# Mutating a minibinder against a Streptomyces RidA protein

The target is a RidA family protein from Streptomyces. The binding site takes in its N-terminal tail, the strand and loop that follow, and a nearby patch around the end of a helix. The binder is a 67-residue miniprotein.

Target sequence: MSDVKITVHSPEAPAAAGPYSHGVISRGTLFCSGQIALDPVSNLLLHASDVAGQVTQCLDNLNAVAASAGTDLREYGLRTTIYVANLDRDWPIVNEAYGRWFGDATPPARVTFGVAMLPLGASVEIDAYVAVPRST

Starting binder: MREVRLEAILEDGSRYSLRVPKDGPRDEDGRLAGYLRLPNGEVRRVLVDPDYRRIFRRFPELIEEAQ

In silico complex, binder last:
Amino acid sequence: MSDVKITVHSPEAPAAAGPYSHGVISRGTLFCSGQIALDPVSNLLLHASDVAGQVTQCLDNLNAVAASAGTDLREYGLRTTIYVANLDRDWPIVNEAYGRWFGDATPPARVTFGVAMLPLGASVEIDAYVAVPRST
Amino acid sequence: MREVRLEAILEDGSRYSLRVPKDGPRDEDGRLAGYLRLPNGEVRRVLVDPDYRRIFRRFPELIEEAQ
Repeated sequence: MSDVKITVHSPEAPAAAGPYSHGVISRGTLFCSGQIALDPVSNLLLHASDVAGQVTQCLDNLNAVAASAGTDLREYGLRTTIYVANLDRDWPIVNEAYGRWFGDATPPARVTFGVAMLPLGASVEIDAYVAVPRST
Repeated sequence: MREVRLEAILEDGSRYSLRVPKDGPRDEDGRLAGYLRLPNGEVRRVLVDPDYRRIFRRFPELIEEAQ
């Protein structure tokens, strides 16, 4: 039985604030919606003056979605995109916090670029593609 | 109430959904009740492991068992 589209909503990630799913799976790949540093419980932006903290929260939120989909961003991440509101200023901080979050895991493919602005005045947004291992 | 939700469209166009409330009742073995909606609209109660990594991996088997 082959799936075309499986939508995933995680109770451990911030509630969707618009017409989107937390993630969508097709043929063994999870496509995650972008995450800003929202608190999964209150849905308020965390770490407003702490760019490194925002990176960590984005990745934790993405990994909550991955876990609900039966996978894991650290071990099965395929690609991330990092959107930075003040790229010139914040890139060293973003890059360092990102690397720390992955630790010893082999990191996914990555692209980073600056954007004019992000929702709620966030400094960072991150999206991800994640492999979904088959049951066995 | 917090819950895992999955919605699937298969290659034959059939549609399924599963909801698993995280705070729902547990059986003697610790399993949670999930609610599987079949393409005809019928909802089946299924027992699932509270580890939602396992819920997703067992989703194809749940569909077969509900048939």

Every structure and effect described here comes from computation, not measurement. Each variant is made from the running best, initially the starting binder, and compared with it. All mutations are in the binder.

## 1. Arg58Val

Problem: True or false: Arg58Val, in the binder's helix, weakens predicted binding.

Solution: True, the variant is predicted to be a weaker binder and is dropped. Arg58 has no consistent contact with the target, and the variant cannot be placed reliably, so contacts do not explain the loss. Valine's branched side chain suits helices poorly and may unsettle this one.

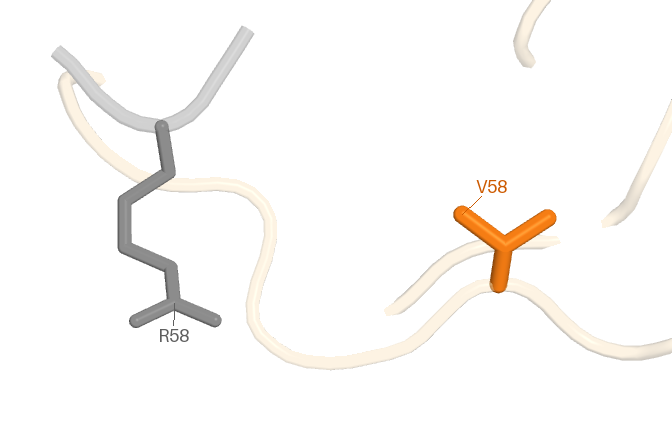
Arg58Val is overlaid on the earlier pose, with the old side chain gray and the new one orange; target residues, blue in these close-ups, are too distant to appear. Here and below, any dashes link polar atoms that lie close in one sampled model; the description keeps to bonds found in a majority of the models.

## 2. Leu6Gln

Problem: Does Leu6Gln, in the binder's first strand, do anything to predicted binding?

Solution: Yes, it weakens predicted binding and is set aside. Leu6 only grazes target Thr7, and with glutamine the binding arrangement becomes uncertain. A hydrophobic side chain here may help hold the strand in position.

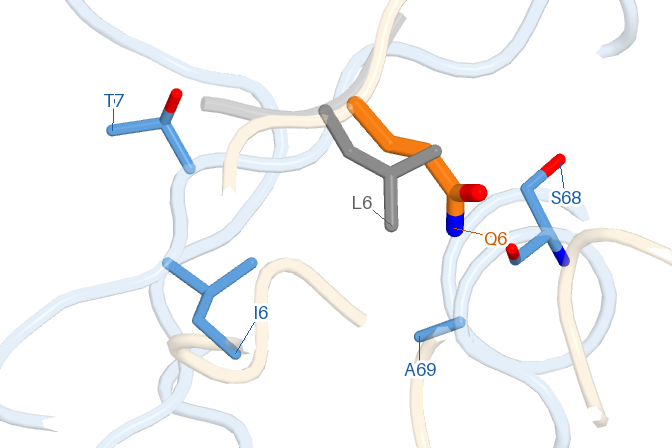
Leu6Gln is overlaid on the earlier pose, with target Ile6, Thr7, Ser68 and Ala69.

## 3. Phe56Leu

Problem: Could Phe56Leu, in the helix, strengthen the modelled interaction?

Solution: No, predicted binding falls, and phenylalanine stays. Its ring rests against target Ile25, Ala69, Gly70 and Val132, a largely nonpolar patch. The leucine variant has no dependable pose, perhaps because the smaller side chain cannot cover that surface.

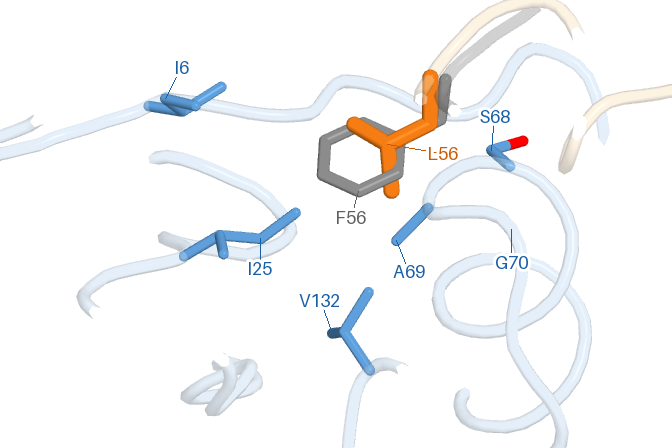
Phe56Leu is shown with target Ile6, Ile25, Ser68, Ala69, Gly70 and Val132.

## 4. Tyr52Met and Ile63Val

Problem: Do the helix mutations Tyr52Met and Ile63Val together improve predicted affinity?

Solution: Yes, predicted affinity improves, and this variant becomes the running best. Met52 keeps tyrosine's contacts with target Pro11, Glu12 and Ser68 and also reaches Ala67. Val63 lies against target Met1, as isoleucine does, and binder Ala8 now meets Met1 too. Flexible methionine may fit between the target's loop and helix better than a rigid ring, but neither mutation can be credited alone.

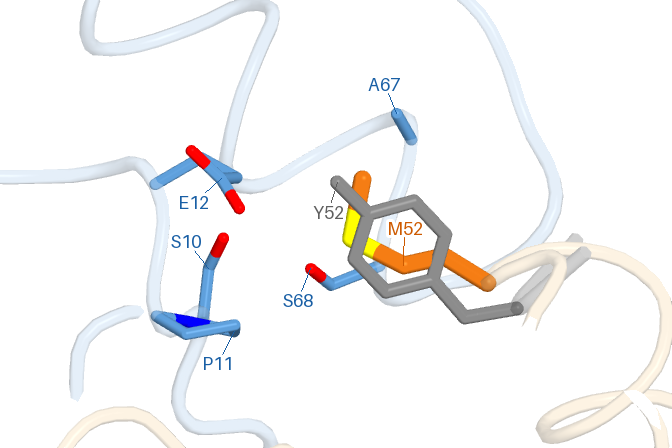
Tyr52Met is shown with target Ser10, Pro11, Glu12, Ala67 and Ser68.

## 5. Arg5Tyr

Problem: True or false: Arg5Tyr, in the first strand, lowers predicted affinity.

Solution: True, predicted affinity drops sharply, and the mutation is discarded. Arg5 pairs with target His9 through the backbone, while its side chain lies against that residue and hydrogen-bonds to it. Tyrosine leaves the complex without a trustworthy pose. Its bulky ring may fit poorly beside the histidine.

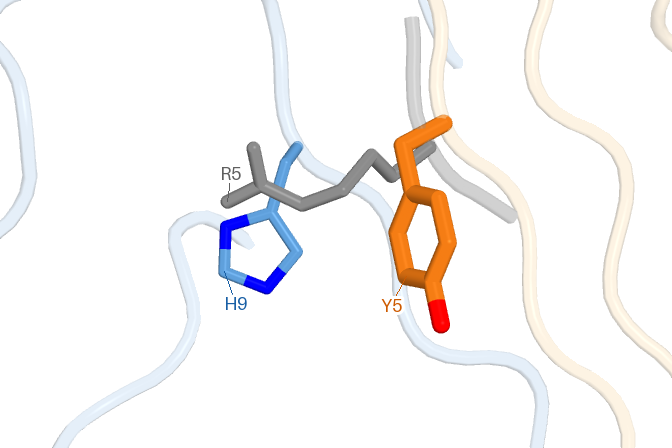
Arg5Tyr is shown with target His9.

## 6. Lys22Val

Problem: Does Lys22Val, in a binder loop, change modelled binding?

Solution: Yes, it greatly weakens modelled binding, so the running best is unchanged. Lys22 leans on target Pro11, and the valine variant cannot be positioned with confidence. Valine could in principle also sit against proline, so that contact does not explain the size of the loss.

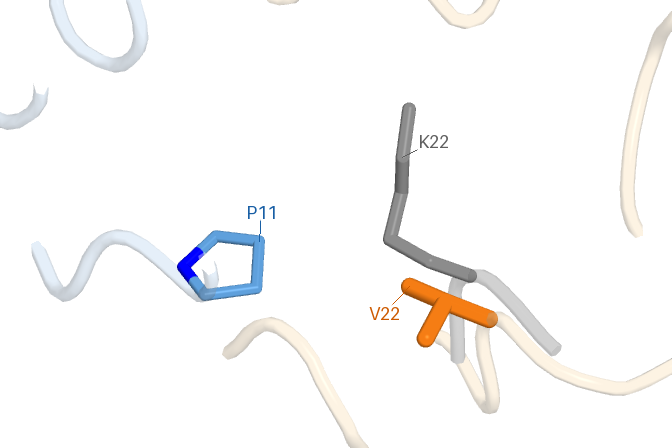
Lys22Val is overlaid on the earlier pose, with target Pro11.

## 7. Pro60Leu

Problem: Could Pro60Leu, in the helix, boost predicted binding?

Solution: Yes, predicted binding rises greatly, and this is the new running best. Both proline and leucine touch target Met1. Binder Phe56 gains contacts with target Ile6 and Ser68, while binder Ala8 loses its contact with Met1. Leucine supplies the backbone NH that proline lacks and a larger hydrophobic side chain, which may steady the helix and seat Phe56 more fully.

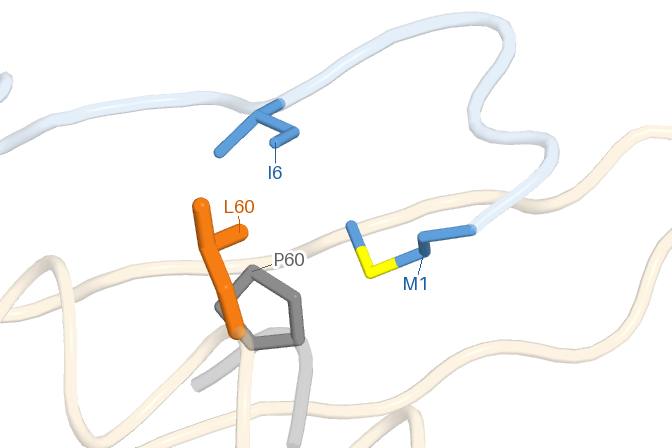
Pro60Leu is shown with target Met1 and Ile6.

## 8. Val63Ala

Problem: Does Val63Ala, further along the helix, improve predicted affinity?

Solution: No, predicted affinity is steady, and valine is retained. The shorter alanine only brushes target Met1, while binder Lys22 gains a salt bridge with target Glu12. Either the changes offset each other or neither matters much.

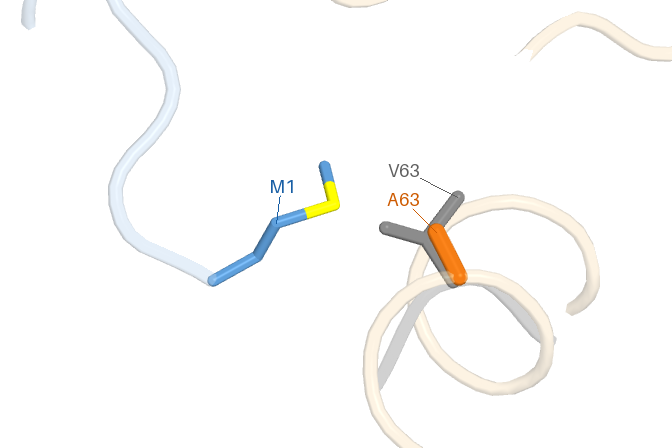
Val63Ala is shown with target Met1.

## 9. Leu10Ile

Problem: True or false: Leu10Ile, in the first strand, makes a weaker binder in the prediction.

Solution: True, predicted binding weakens, so leucine stays. Leu10 nestles against target Met1 and Asp3, whereas isoleucine only skims the stretch from Met1 to Val4. The two side chains are the same size, which suggests that branching next to the backbone gives the less suitable shape.

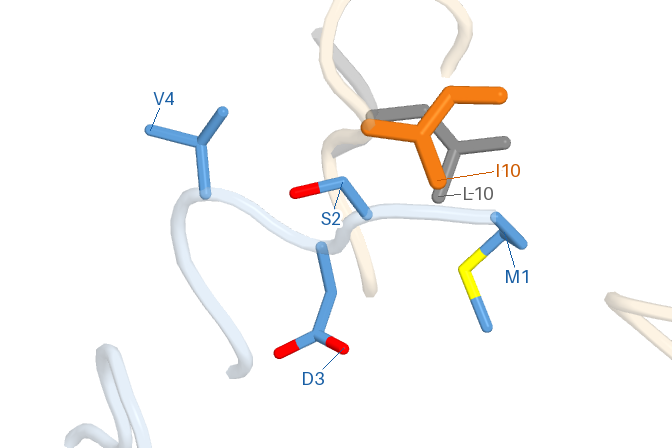
Leu10Ile is shown with target Met1, Ser2, Asp3 and Val4.

## 10. Ile9Leu

Problem: Does Ile9Leu, also in the first strand, affect predicted binding at all?

Solution: Not really, it is predicted to be neutral and is not adopted. Leucine preserves the backbone hydrogen bonds with target Val4 and Lys5 and the packing against Lys5, and adds packing against Val4. The backbone pairing probably matters more here than the side chain's exact shape.

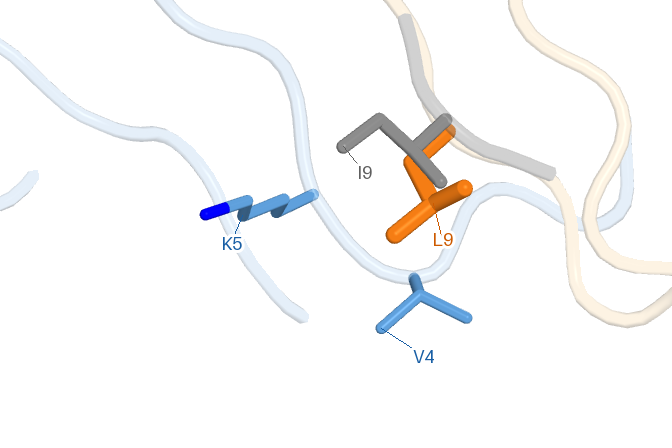
Ile9Leu is shown with target Val4 and Lys5.

## 11. Glu7Ile and Leu10Phe

Problem: Could the strand mutations Glu7Ile and Leu10Phe together strengthen modelled binding?

Solution: No, modelled binding is much weaker, and both are dropped. Binder Ile7 keeps the backbone bond to target Thr7. Phe10 contacts target Ser2 as well as Met1 and Asp3, and binder Asp12 reaches Met1. However, binder Glu11 loses its backbone bond and packing with target Ser2, and binder Leu60 loses Met1. The larger ring may displace the target's tail, though the effects of the two mutations cannot be separated.

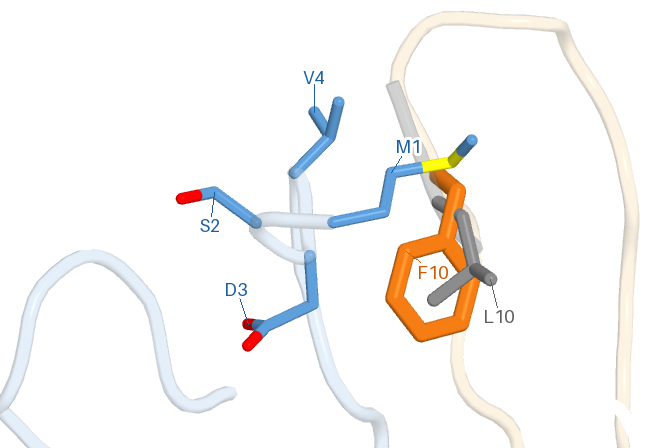
Leu10Phe is shown with target Met1, Ser2, Asp3 and Val4.

## 12. Lys22Val

Problem: With Leu60 now in the binder, does Lys22Val improve predicted affinity?

Solution: Yes, predicted affinity improves, and the variant becomes the running best. Valine sits against target Pro11 just as lysine does, so the contacts offer no clear reason. This variant differs from variant 6 only by Pro60Leu. A more securely seated helix may allow a compact nonpolar contact with Pro11 to pay off.

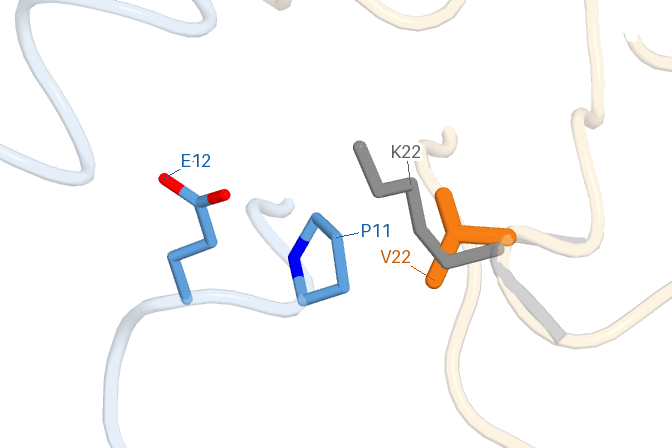
Lys22Val is shown with target Pro11 and Glu12.

## 13. Ile9Val

Problem: True or false: Ile9Val, in the first strand, weakens predicted binding.

Solution: False; predicted binding barely shifts, and isoleucine remains. Valine keeps the backbone bonds with target Val4 and Lys5 and still lies against Lys5. As with leucine, the strand pairing seems to tolerate a similar aliphatic side chain.

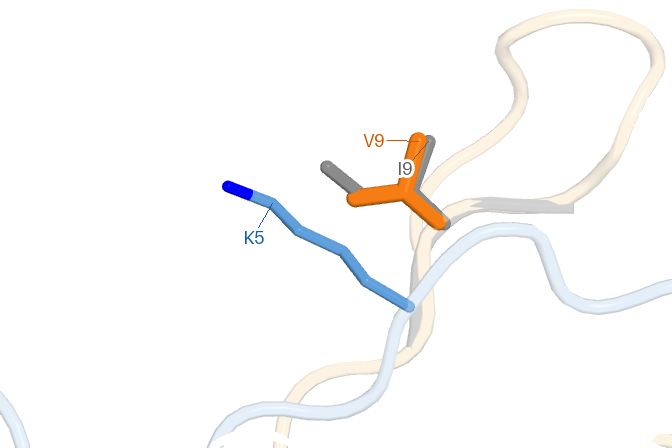
Ile9Val is shown with target Lys5.

## 14. Glu64Val

Problem: Does Glu64Val, in the helix, make any difference to modelled binding?

Solution: Not really, the modelled effect is neutral, and glutamate stays. Both residues make only glancing contact with target Met1. This position is probably too peripheral for a hydrophobic replacement to help.

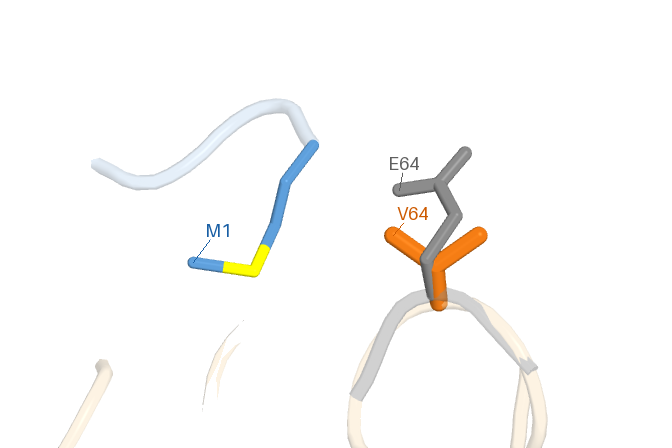
Glu64Val is shown with target Met1.

## 15. Arg5Gln

Problem: Could Arg5Gln, in the first strand, boost predicted binding?

Solution: No, predicted binding stays level, and the mutation is not kept. Glutamine loses the side-chain hydrogen bond to target His9 but maintains the backbone bond and packing. That hydrogen bond and the positive charge both appear dispensable.

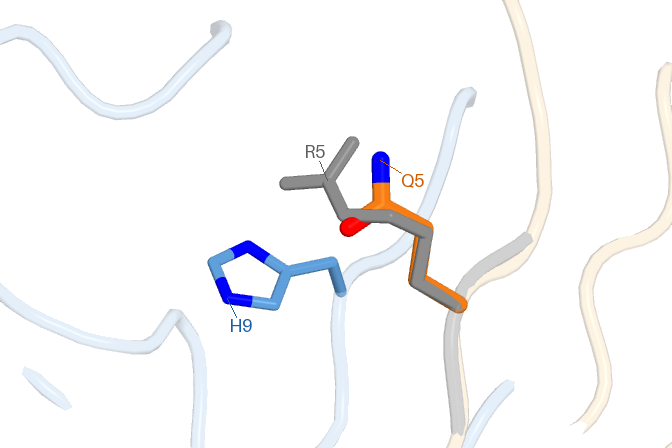
Arg5Gln is shown with target His9.

## 16. Arg5Lys

Problem: Does Arg5Lys, at the same position, improve predicted affinity?

Solution: No, predicted affinity holds steady, so arginine remains. Lysine likewise keeps the backbone bond and packing with target His9 without the side-chain hydrogen bond. Long, flexible side chains seem interchangeable here. Tyrosine fares much worse, although it is tested in an earlier design.

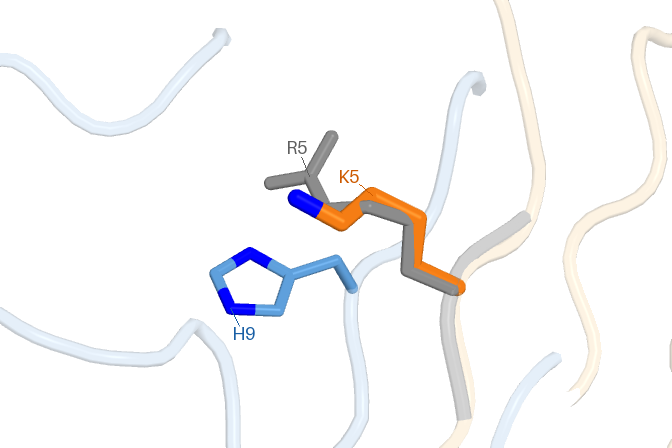
Arg5Lys is shown with target His9.

## The final design and what the target wants

The best design overall is variant 12, carrying Lys22Val, Tyr52Met, Pro60Leu and Ile63Val. It has a confidently modelled interface and is predicted to bind far better than the starting binder.

Final binder: MREVRLEAILEDGSRYSLRVPVDGPRDEDGRLAGYLRLPNGEVRRVLVDPDMRRIFRRFLELVEEAQ

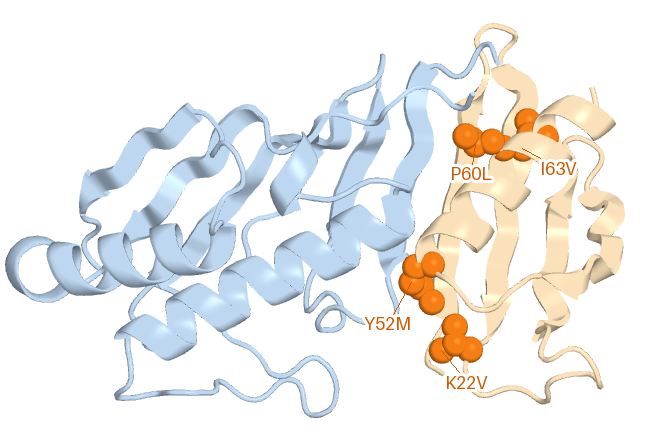
The final complex shows the target in pale blue and the binder in pale orange, with side chains that differ from the start as orange spheres.

The predictions favor a binder that pairs backbone to backbone with the target's N-terminal segment. Binder residues 5, 7, 9 and 11 make these bonds along the stretch from target His9 to Ser2. Position 5 accepts arginine, lysine or glutamine, and position 9 accepts isoleucine, leucine or valine. Leucine is preferred at position 6, which ends up against target Val8, and at position 10, against the target's tail.

They also favor a helix with a hydrophobic face: phenylalanine at 56 over target Ile6, Ile25 and Ser68 to Gly70, and leucine at 60 beside target Met1. Met52 and Val63 are favored as a pair, though alanine also serves at 63. Binder Val22 helps beside target Pro11, but only in the design containing Leu60. Binder Arg53 forms a salt bridge with target Asp72, though no variant tests its value.

In the binder, the predictions argue against tyrosine at 5, glutamine at 6, isoleucine at 10, Ile7 combined with Phe10, leucine at 56, valine at 58 and proline at 60. They also suggest retesting a discarded mutation once the rest of the binder has changed.